A histidine stands at the centre of this site, on a helical surface where greasy side chains give way to charged ones. A partner must therefore offer the histidine and its hydrophobic neighbours something to pack against, while also answering a glutamate on one side and arginines on the other. The target is a putative DNA-binding prophage protein from Enterobacterales, and the sequence shown may be only one of its domains. The binder is a nanobody, numbered sequentially along its chain.

Target sequence: MSKLTKRMEKLALLAGGSFKTVHDRLRIAGRLSQHLHKLNIQIQDLQHLKSSHIESYVMTRREAGITPRTLQNEMAALRTILAKYGHQKFVQSERIRKKAYG

Starting nanobody sequence: QVQLQESGGGLVQAGGSLTLSCAVSGLPLSYLAMGWFRQAPGKEREFVAAISWIGGSTYYTDSVKGRFTISRDNAKNTVFLQMNSLKPEDTAVYYCAANYEFTPRSARRQELYLYWGQGTQVTVSS

A model of the two together, with the target as the first chain:
Amino acid sequence: MSKLTKRMEKLALLAGGSFKTVHDRLRIAGRLSQHLHKLNIQIQDLQHLKSSHIESYVMTRREAGITPRTLQNEMAALRTILAKYGHQKFVQSERIRKKAYG
Amino acid sequence: QVQLQESGGGLVQAGGSLTLSCAVSGLPLSYLAMGWFRQAPGKEREFVAAISWIGGSTYYTDSVKGRFTISRDNAKNTVFLQMNSLKPEDTAVYYCAANYEFTPRSARRQELYLYWGQGTQVTVSS
Repeated sequence: MSKLTKRMEKLALLAGGSFKTVHDRLRIAGRLSQHLHKLNIQIQDLQHLKSSHIESYVMTRREAGITPRTLQNEMAALRTILAKYGHQKFVQSERIRKKAYG
Repeated sequence: QVQLQESGGGLVQAGGSLTLSCAVSGLPLSYLAMGWFRQAPGKEREFVAAISWIGGSTYYTDSVKGRFTISRDNAKNTVFLQMNSLKPEDTAVYYCAANYEFTPRSARRQELYLYWGQGTQVTVSS
């Protein structure tokens, strides 16, 4: 299990909230980690996570037929995790929003 | 970090019973869906059983239905596999595994599990 996955899980727990909210963050973090692993993207820590990695995840979810509303919820969960680490701005970028909705 | 440790394996005669345990540390078990997989010598690892993260939904491979029971004790942070009516073909290393998602398809696919134990040997003699 990668150091990135462990860090995202820790931050998902620390961000707090209801059991369901925390579980949703953990599920989404796990899904992002599996996505990156399938693409052989070797990230050891959150500081190396790039917007292109998130864009790739979004595109894969769109191709799988995931609704824009569900993607909005997934991006909100990822934003919460990344805000704890200082990466909030690229989850909110117009490019990522465009790929999630357009 | 989430860690899984199996215990309870050993040697048993055909028709006997064993209970495997999987102790979970690093995260409350209530967040995890859990599965058991096994690997016989010279064979690929195969799905045995899975249990959902919140409810009691369970799935079993056909060859163990009615003989094996997966259960969870969230207070002990432990998942169990009760194995009854053991057969020599049940001989394998048994692994517990964990994920956050649980569907009939994802429960059976080992590549979707994020965490794995070291395994415990079960040997069933004839």

Structures and binding effects alike were computed, the latter from a model's own judgement of the interface; nothing here was measured.

In the modelled starting complex, the histidine is H23 of the target. Binder residue Y31, in CDR1, packed on target F19, V22, H23 and L26, and its backbone hydrogen-bonded to H23. Binder Y100, in CDR3, packed on E9, L26 and R27, hydrogen-bonded to E9, and made a backbone hydrogen bond to H23. Around these two, L27 and S30 (CDR1), W53 (CDR2), and E101, L112, L114 and Y115 (CDR3) completed the contact, with framework residue Q1 against target K6. Each variant below is compared with the parent sequence, meaning the best design up to that point.

The first swap was L114->I, in CDR3, where the leucine packed on target M1 and Q34. Carrying L114->I, the binder was predicted to bind worse than the parent sequence. The model gave isoleucine no reliable placement. Both side chains are hydrophobic and equal in size, so the difference probably lies in shape. The parent kept L114.

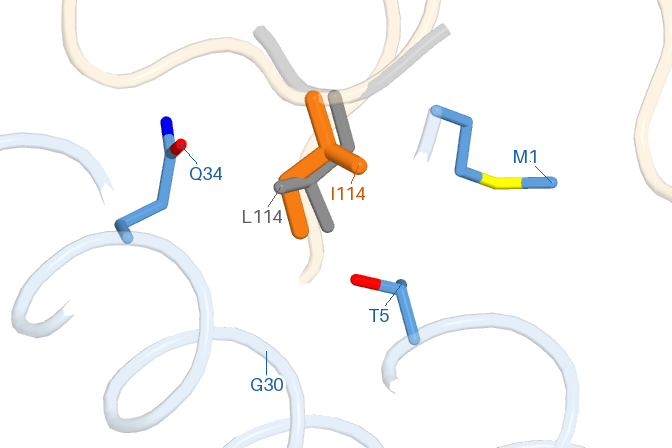
The L114->I swap near target M1 and Q34, with the old side chain gray, the new one orange and target residues blue. Here and below, any dashes link polar atoms that lie close in one sampled model; some don't hold up in repeat predictions, and the text doesn't count them.

Y31->L replaced the CDR1 tyrosine that lay over target F19, V22, H23 and L26. Carrying it, the binder was, in relation to the parent sequence, impaired in predicted binding. Where leucine would settle was unclear. It is hydrophobic but has no aromatic ring, which may matter beside F19 and H23. Y31 stayed.

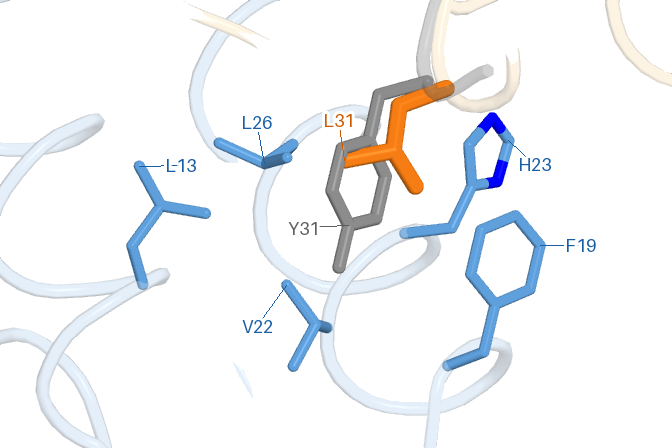
The Y31->L swap beside target F19, V22, H23 and L26.

The next variant paired L27->F with E101->R. L27 packed on target L13; E101 packed on R27 and formed a salt bridge with R31. The way I see it, the pair was a loss for predicted binding. Neither new residue had a dependable position. Arginine at 101 would set positive charge against positive charge, a likely liability, though the phenylalanine may share the blame. Neither swap was kept.

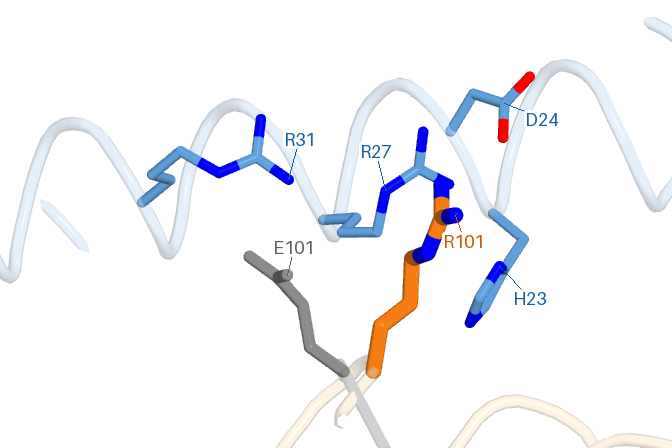
The E101->R swap, laid onto the earlier pose, near target R27 and R31.

Y100->K removed the tyrosine that packed on target E9, L26 and R27 and hydrogen-bonded to E9. In silico, the Y100->K variant's affinity declined relative to the parent sequence. The lysine's contacts could not be read with confidence. It could in principle answer E9, but it lacks a ring and brings positive charge close to R27, which may outweigh that. Y100 remained.

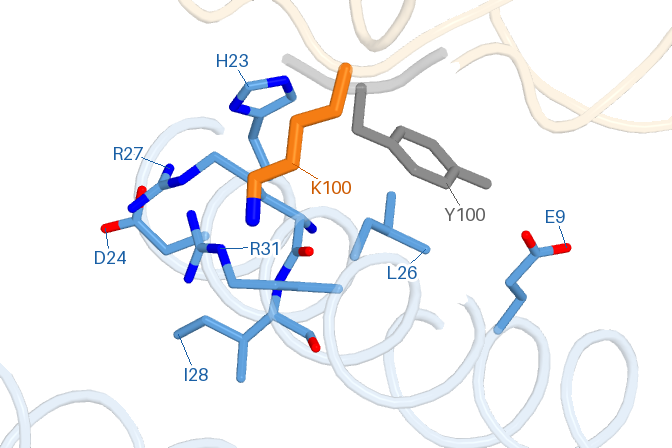
The Y100->K swap, laid onto the earlier pose, near target E9, L26 and R27.

Two CDR3 swaps followed together, L112->I and Y115->S. L112 met target Q34 through a backbone hydrogen bond, while Y115 packed on M1 and hydrogen-bonded to E9. The variant's affinity for the target was estimated to be lower than that of the parent sequence. Neither replacement was placed convincingly. Serine is much smaller than tyrosine and probably covers M1 less well, but the pair cannot be separated. Both original residues stayed.

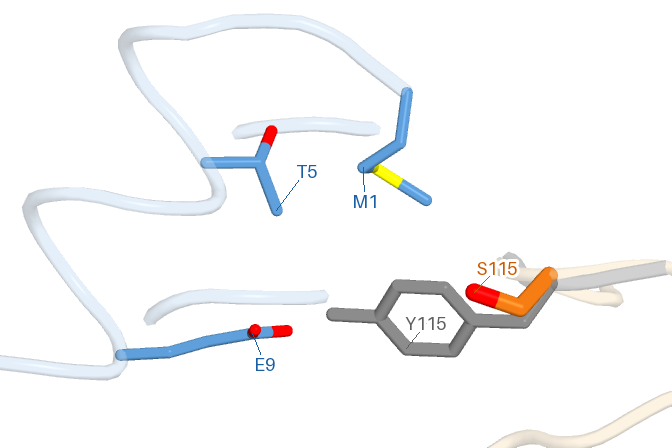
The Y115->S swap, laid onto the earlier pose, near target M1 and E9.

Y31->F came with L112->M. The first position covered F19, V22, H23 and L26 of the target; the second offered its backbone to Q34. Carrying both swaps, the binder was predicted to bind worse than the parent sequence. The new contacts were unresolved. Phenylalanine keeps the ring and loses only the hydroxyl, so either that polar group matters or the methionine did the harm; the contacts do not decide. The parent was unchanged.

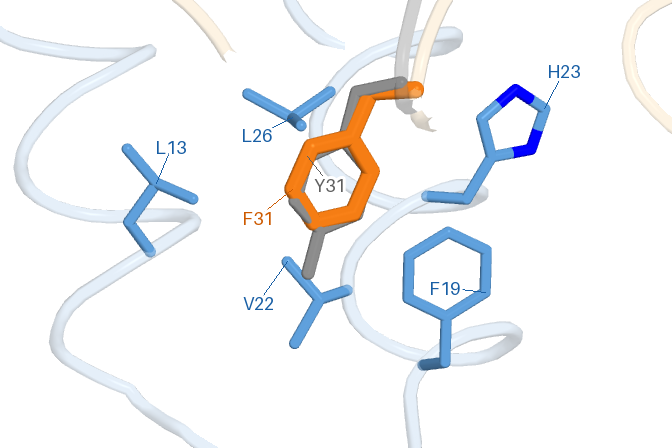
The Y31->F swap beside target F19, V22, H23 and L26.

S30->W and W53->T moved bulk from CDR2 to CDR1. S30 packed on target F19, and W53 on F19 and H23. With the two swaps, the binder was, in relation to the parent sequence, impaired in predicted binding. The model was unsure of both new side chains. Threonine gives up an aromatic surface that suited F19 and H23, while tryptophan may be too large for position 30; the blame cannot be divided. S30 and W53 were retained.

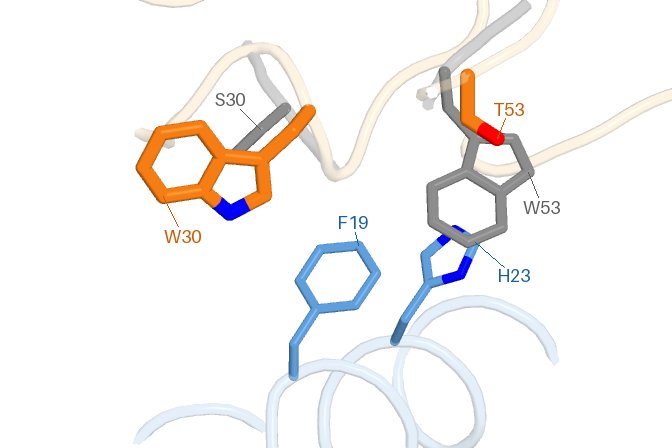
The S30->W and W53->T swaps around target F19 and H23.

Y100->L tested an uncharged, greasy side chain where tyrosine had met target E9, L26 and R27. The way I see it, this swap was a loss for predicted binding. Leucine's position was not well defined. It could suit L26, but it cannot hydrogen-bond to E9 through its side chain, a plausible cost. Y100 stayed.

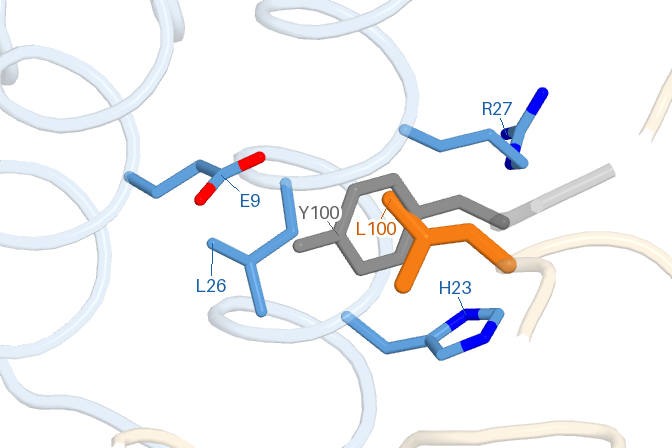
The Y100->L swap near target E9, L26 and R27.

L27->V shortened the side chain facing target L13, and E101->A removed the one paired with R31 and packed on R27. In silico, this variant's affinity declined relative to the parent sequence. No trustworthy contacts emerged for either residue. Alanine has no charge with which to hold an arginine, the likelier source of loss, but valine's share is unknown. Neither swap was carried forward.

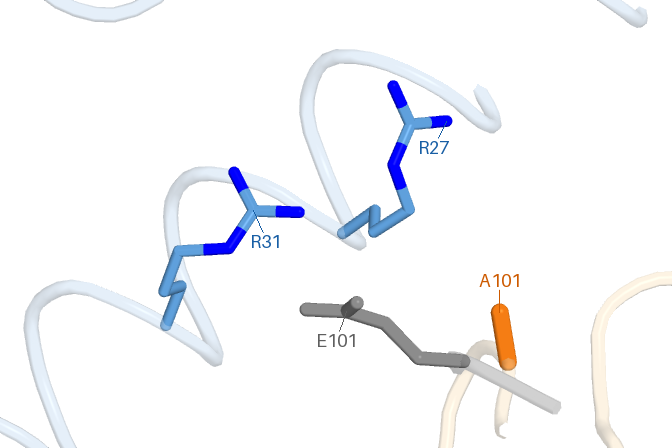
The E101->A swap, laid onto the earlier pose, near target R27 and R31.

Y31->S and Y100->M altered both central tyrosines, the one over F19, V22, H23 and L26 and the one at E9, L26 and R27. The variant's affinity for the target was estimated to be lower than that of the parent sequence. Neither new side chain was located with assurance. Two aromatic rings were lost at once, which may explain the decline without showing which mattered more. Both tyrosines stayed.

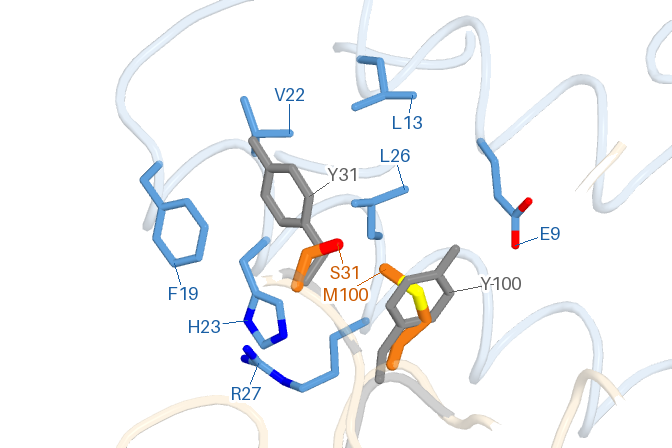
The Y31->S and Y100->M swaps, laid onto the earlier pose, among target F19, H23, L26 and R27.

A fourfold variant combined L27->D, Y100->E, L114->P and Y115->F. The old residues had met, in turn, target L13; E9, L26 and R27; M1 and Q34; and M1 and E9. Carrying all four, the binder was predicted to bind worse than the parent sequence. The model settled none of the replacements. Aspartate facing hydrophobic L13 and glutamate facing E9 both look unfavourable, but no single swap can be held responsible. The parent was left as it was.

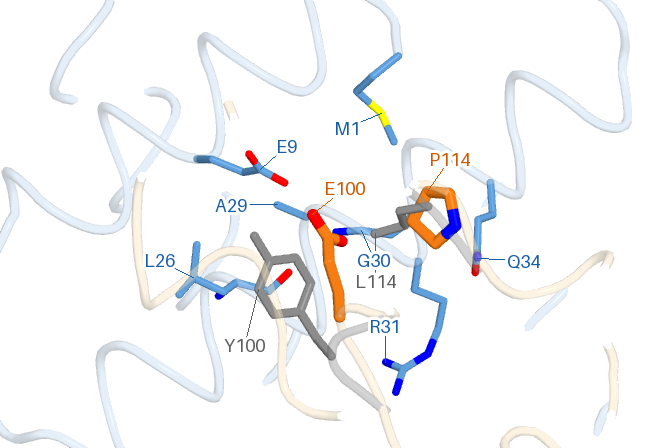
The Y100->E and L114->P swaps, laid onto the earlier pose, near target E9, M1 and Q34.

L27->I and W53->Y again touched the L13 contact and the aromatic contact with F19 and H23. With this pair, the binder was, in relation to the parent sequence, improved in predicted binding. I27 lay only lightly against target L13 and L26, and Y53 packed on H23. Tyrosine preserves an aromatic ring at 53, but the contacts are no richer than before and do not explain the gain. Both swaps entered the parent sequence.

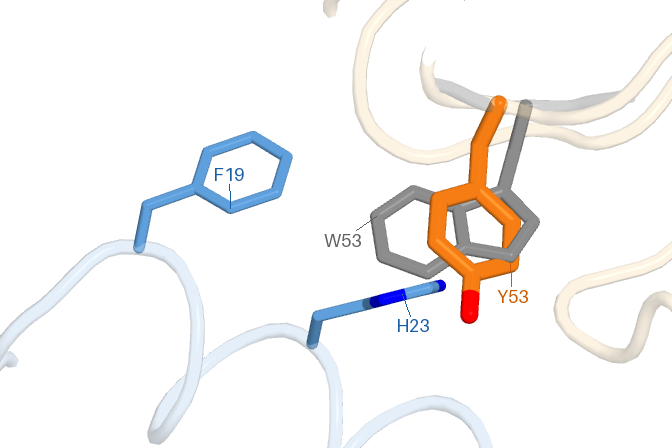
The W53->Y swap beside target F19 and H23.

L32->F changed a CDR1 residue with no steady contact to the target. The way I see it, this swap was a gain for predicted binding. Phenylalanine made no steady contact either; the visible difference was at I27, which now packed on target E9. Any benefit is therefore indirect, and its cause is unclear. F32 joined I27 and Y53 in the parent.

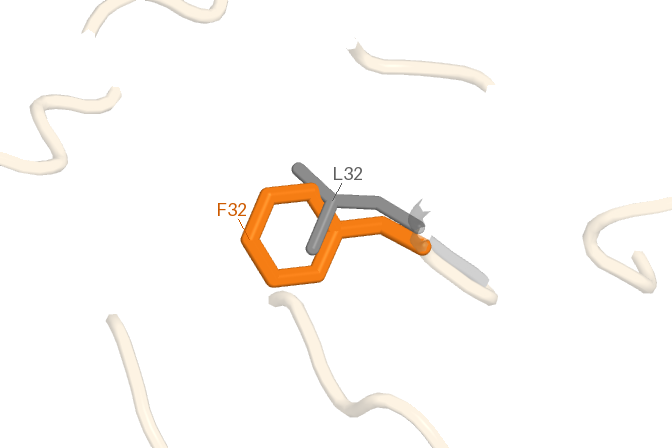
The L32->F swap, with no target residue close enough to be drawn.

Y53->I and Y113->I each replaced a tyrosine, one packing on target H23, the other only grazing Q34. In silico, this variant's affinity declined greatly relative to the parent sequence. The isoleucines had no clear resting place. Losing the ring beside H23 is the more obvious cost, since Y113 had little contact to lose, though its swap is not cleared. Both tyrosines stayed.

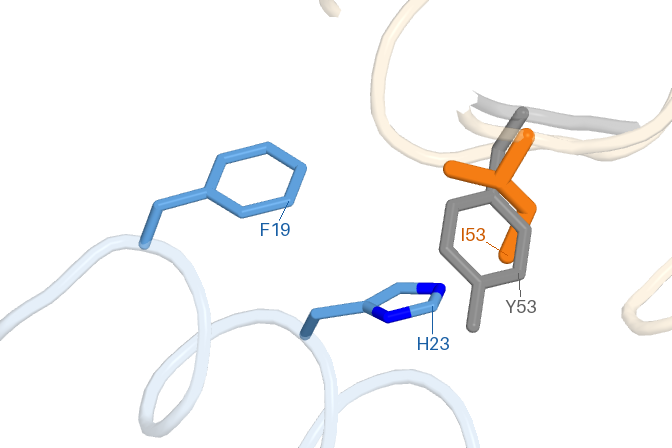
The Y53->I swap, laid onto the earlier pose, near target F19 and H23.

S30->A and E111->D were both modest in size. S30 packed on target F19, and E111 made slight contact with Q34. The variant's affinity for the target was estimated to be close to that of the parent sequence. Alanine still packed on F19 and aspartate still brushed Q34, in keeping with how little the chemistry changed. The parent retained S30 and E111.

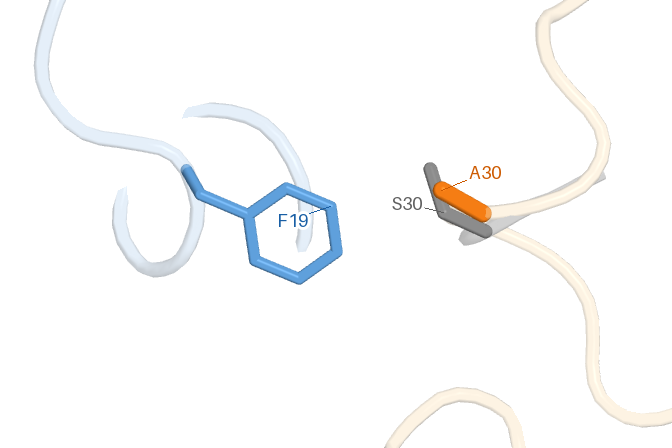
The S30->A swap beside target F19.

I27->L restored an earlier residue where isoleucine now packed on target E9 and L13, and S30->G stripped the side chain that met F19. Carrying both, the binder was predicted to bind worse than the parent sequence. L27 kept L13 but lost E9, and G30 made only slight contact with F19. Thinner packing at both positions fits the decline, without apportioning it. I27 and S30 stayed.

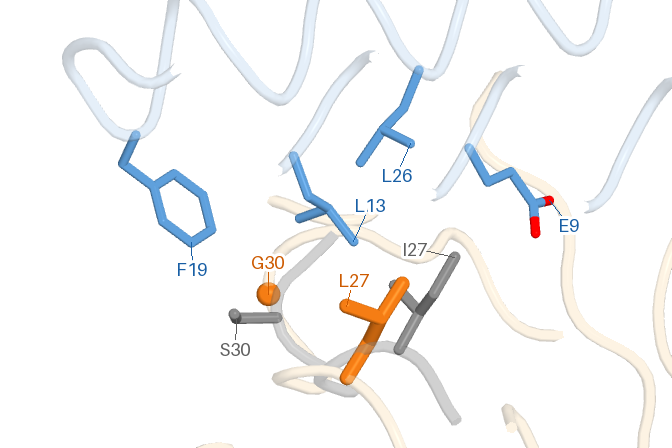
The I27->L and S30->G swaps near target E9, L13 and F19.

S30->A and E111->D returned alongside I54->N and L112->S. Positions 30 and 111 touched F19 and Q34 as before, I54 had no steady target contact, and L112 used its backbone to hydrogen-bond to Q34. With all four swaps, the binder was, in relation to the parent sequence, improved in predicted binding. Every listed contact persisted, including the backbone bond at 112. Since the first two swaps had been neutral as a pair, I54->N, L112->S or both probably account for the gain, though the contacts do not show how. All four entered the parent.

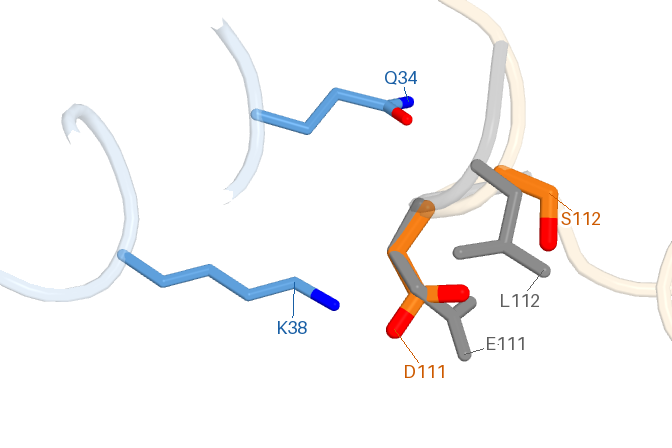
The E111->D and L112->S swaps near target Q34.

Another fourfold variant carried Y31->H, Y53->N, Y100->R and S112->N. These positions held, respectively, the F19, V22, H23 and L26 surface; F19 and H23; E9, L26 and R27; and the backbone bond to Q34. The way I see it, the set was a large loss for predicted binding. None of the new side chains was modelled with conviction. Three tyrosines went together, and R100 would bring positive charge towards R27; the separate costs are unknown. The parent did not change.

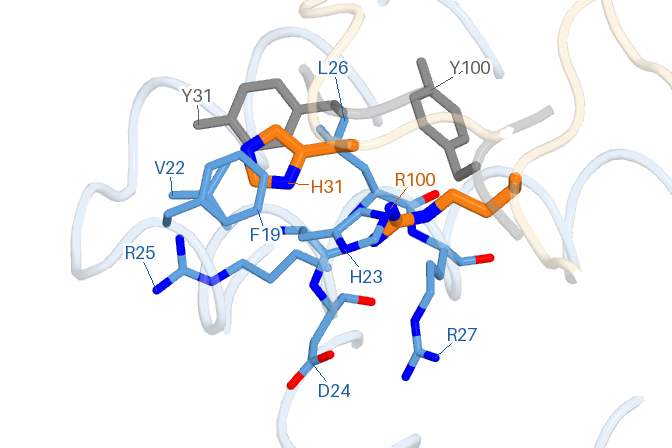
The Y31->H and Y100->R swaps, laid onto the earlier pose, near target H23, L26 and R27.

Y31->L reappeared with Y53->R, altering both tyrosines that packed on target F19 and H23. In silico, this variant's affinity declined greatly relative to the parent sequence. Neither residue's new contacts were clear. Both aromatic rings were lost from the same patch, a likely reason, and Y31->L alone had already been unfavourable in the starting design. Y31 and Y53 stayed.

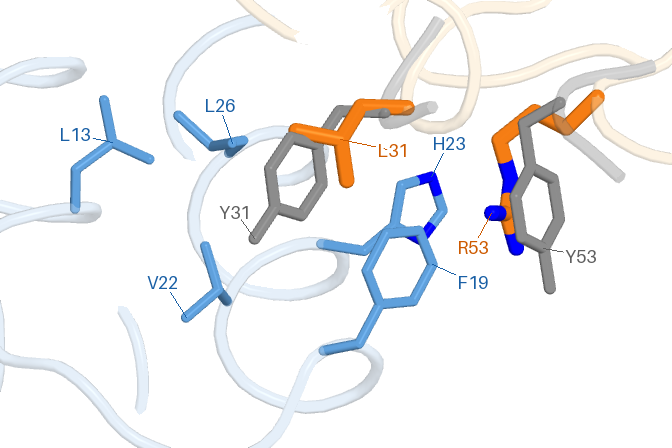
The Y31->L and Y53->R swaps beside target F19, V22, H23 and L26.

The overall best was therefore the variant that brought in A30, N54, D111 and S112, on top of I27, F32 and Y53. It was predicted to bind far better than the starting design, although its modelled interface deserves only moderate confidence.

Final nanobody sequence: QVQLQESGGGLVQAGGSLTLSCAVSGIPLAYFAMGWFRQAPGKEREFVAAISYNGGSTYYTDSVKGRFTISRDNAKNTVFLQMNSLKPEDTAVYYCAANYEFTPRSARRQDSYLYWGQGTQVTVSS

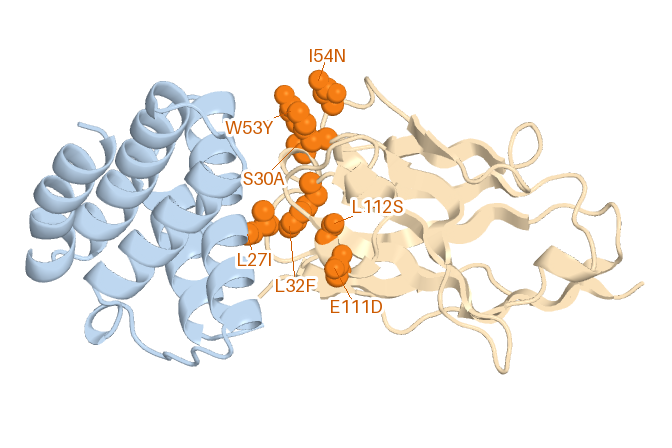
The whole final complex, with the target pale blue, the binder pale orange and the changed side chains as orange spheres.

What the predictions favor is a binder built around tyrosines. At 31, tyrosine covers F19, V22, H23 and L26; leucine alone was unfavourable, and phenylalanine, serine and histidine appeared only in weaker combinations. At 100, tyrosine joins a ring to a hydrogen bond with E9. Lysine and leucine each failed to replace it in the predictions, and methionine, glutamate and arginine fared no better in company. At 53, an aromatic residue suits F19 and H23: tyrosine arrived with a gain, whereas threonine, isoleucine, asparagine and arginine all came in losing sets.

Around this core, E101 is best left acidic to face R27 and R31, although its swaps were never tested alone. L114 should stay leucine beside M1 and Q34, and Y115 is best kept for M1 and E9, with the caution that its swaps were always combined. Position 27 favors isoleucine near L13 and E9, again on evidence from combinations. Position 30 wants a small side chain that still reaches F19: serine and alanine served, while glycine and tryptophan came with losses. At 112 the backbone makes the contact with Q34, and serine is compatible with it. F32 helped without touching the target, a reminder that contacts do not tell the whole story.

What to avoid, on these predictions, is stripping aromatic rings from the H23 patch, placing positive charge against R27 and R31, or setting an acid against E9 or L13.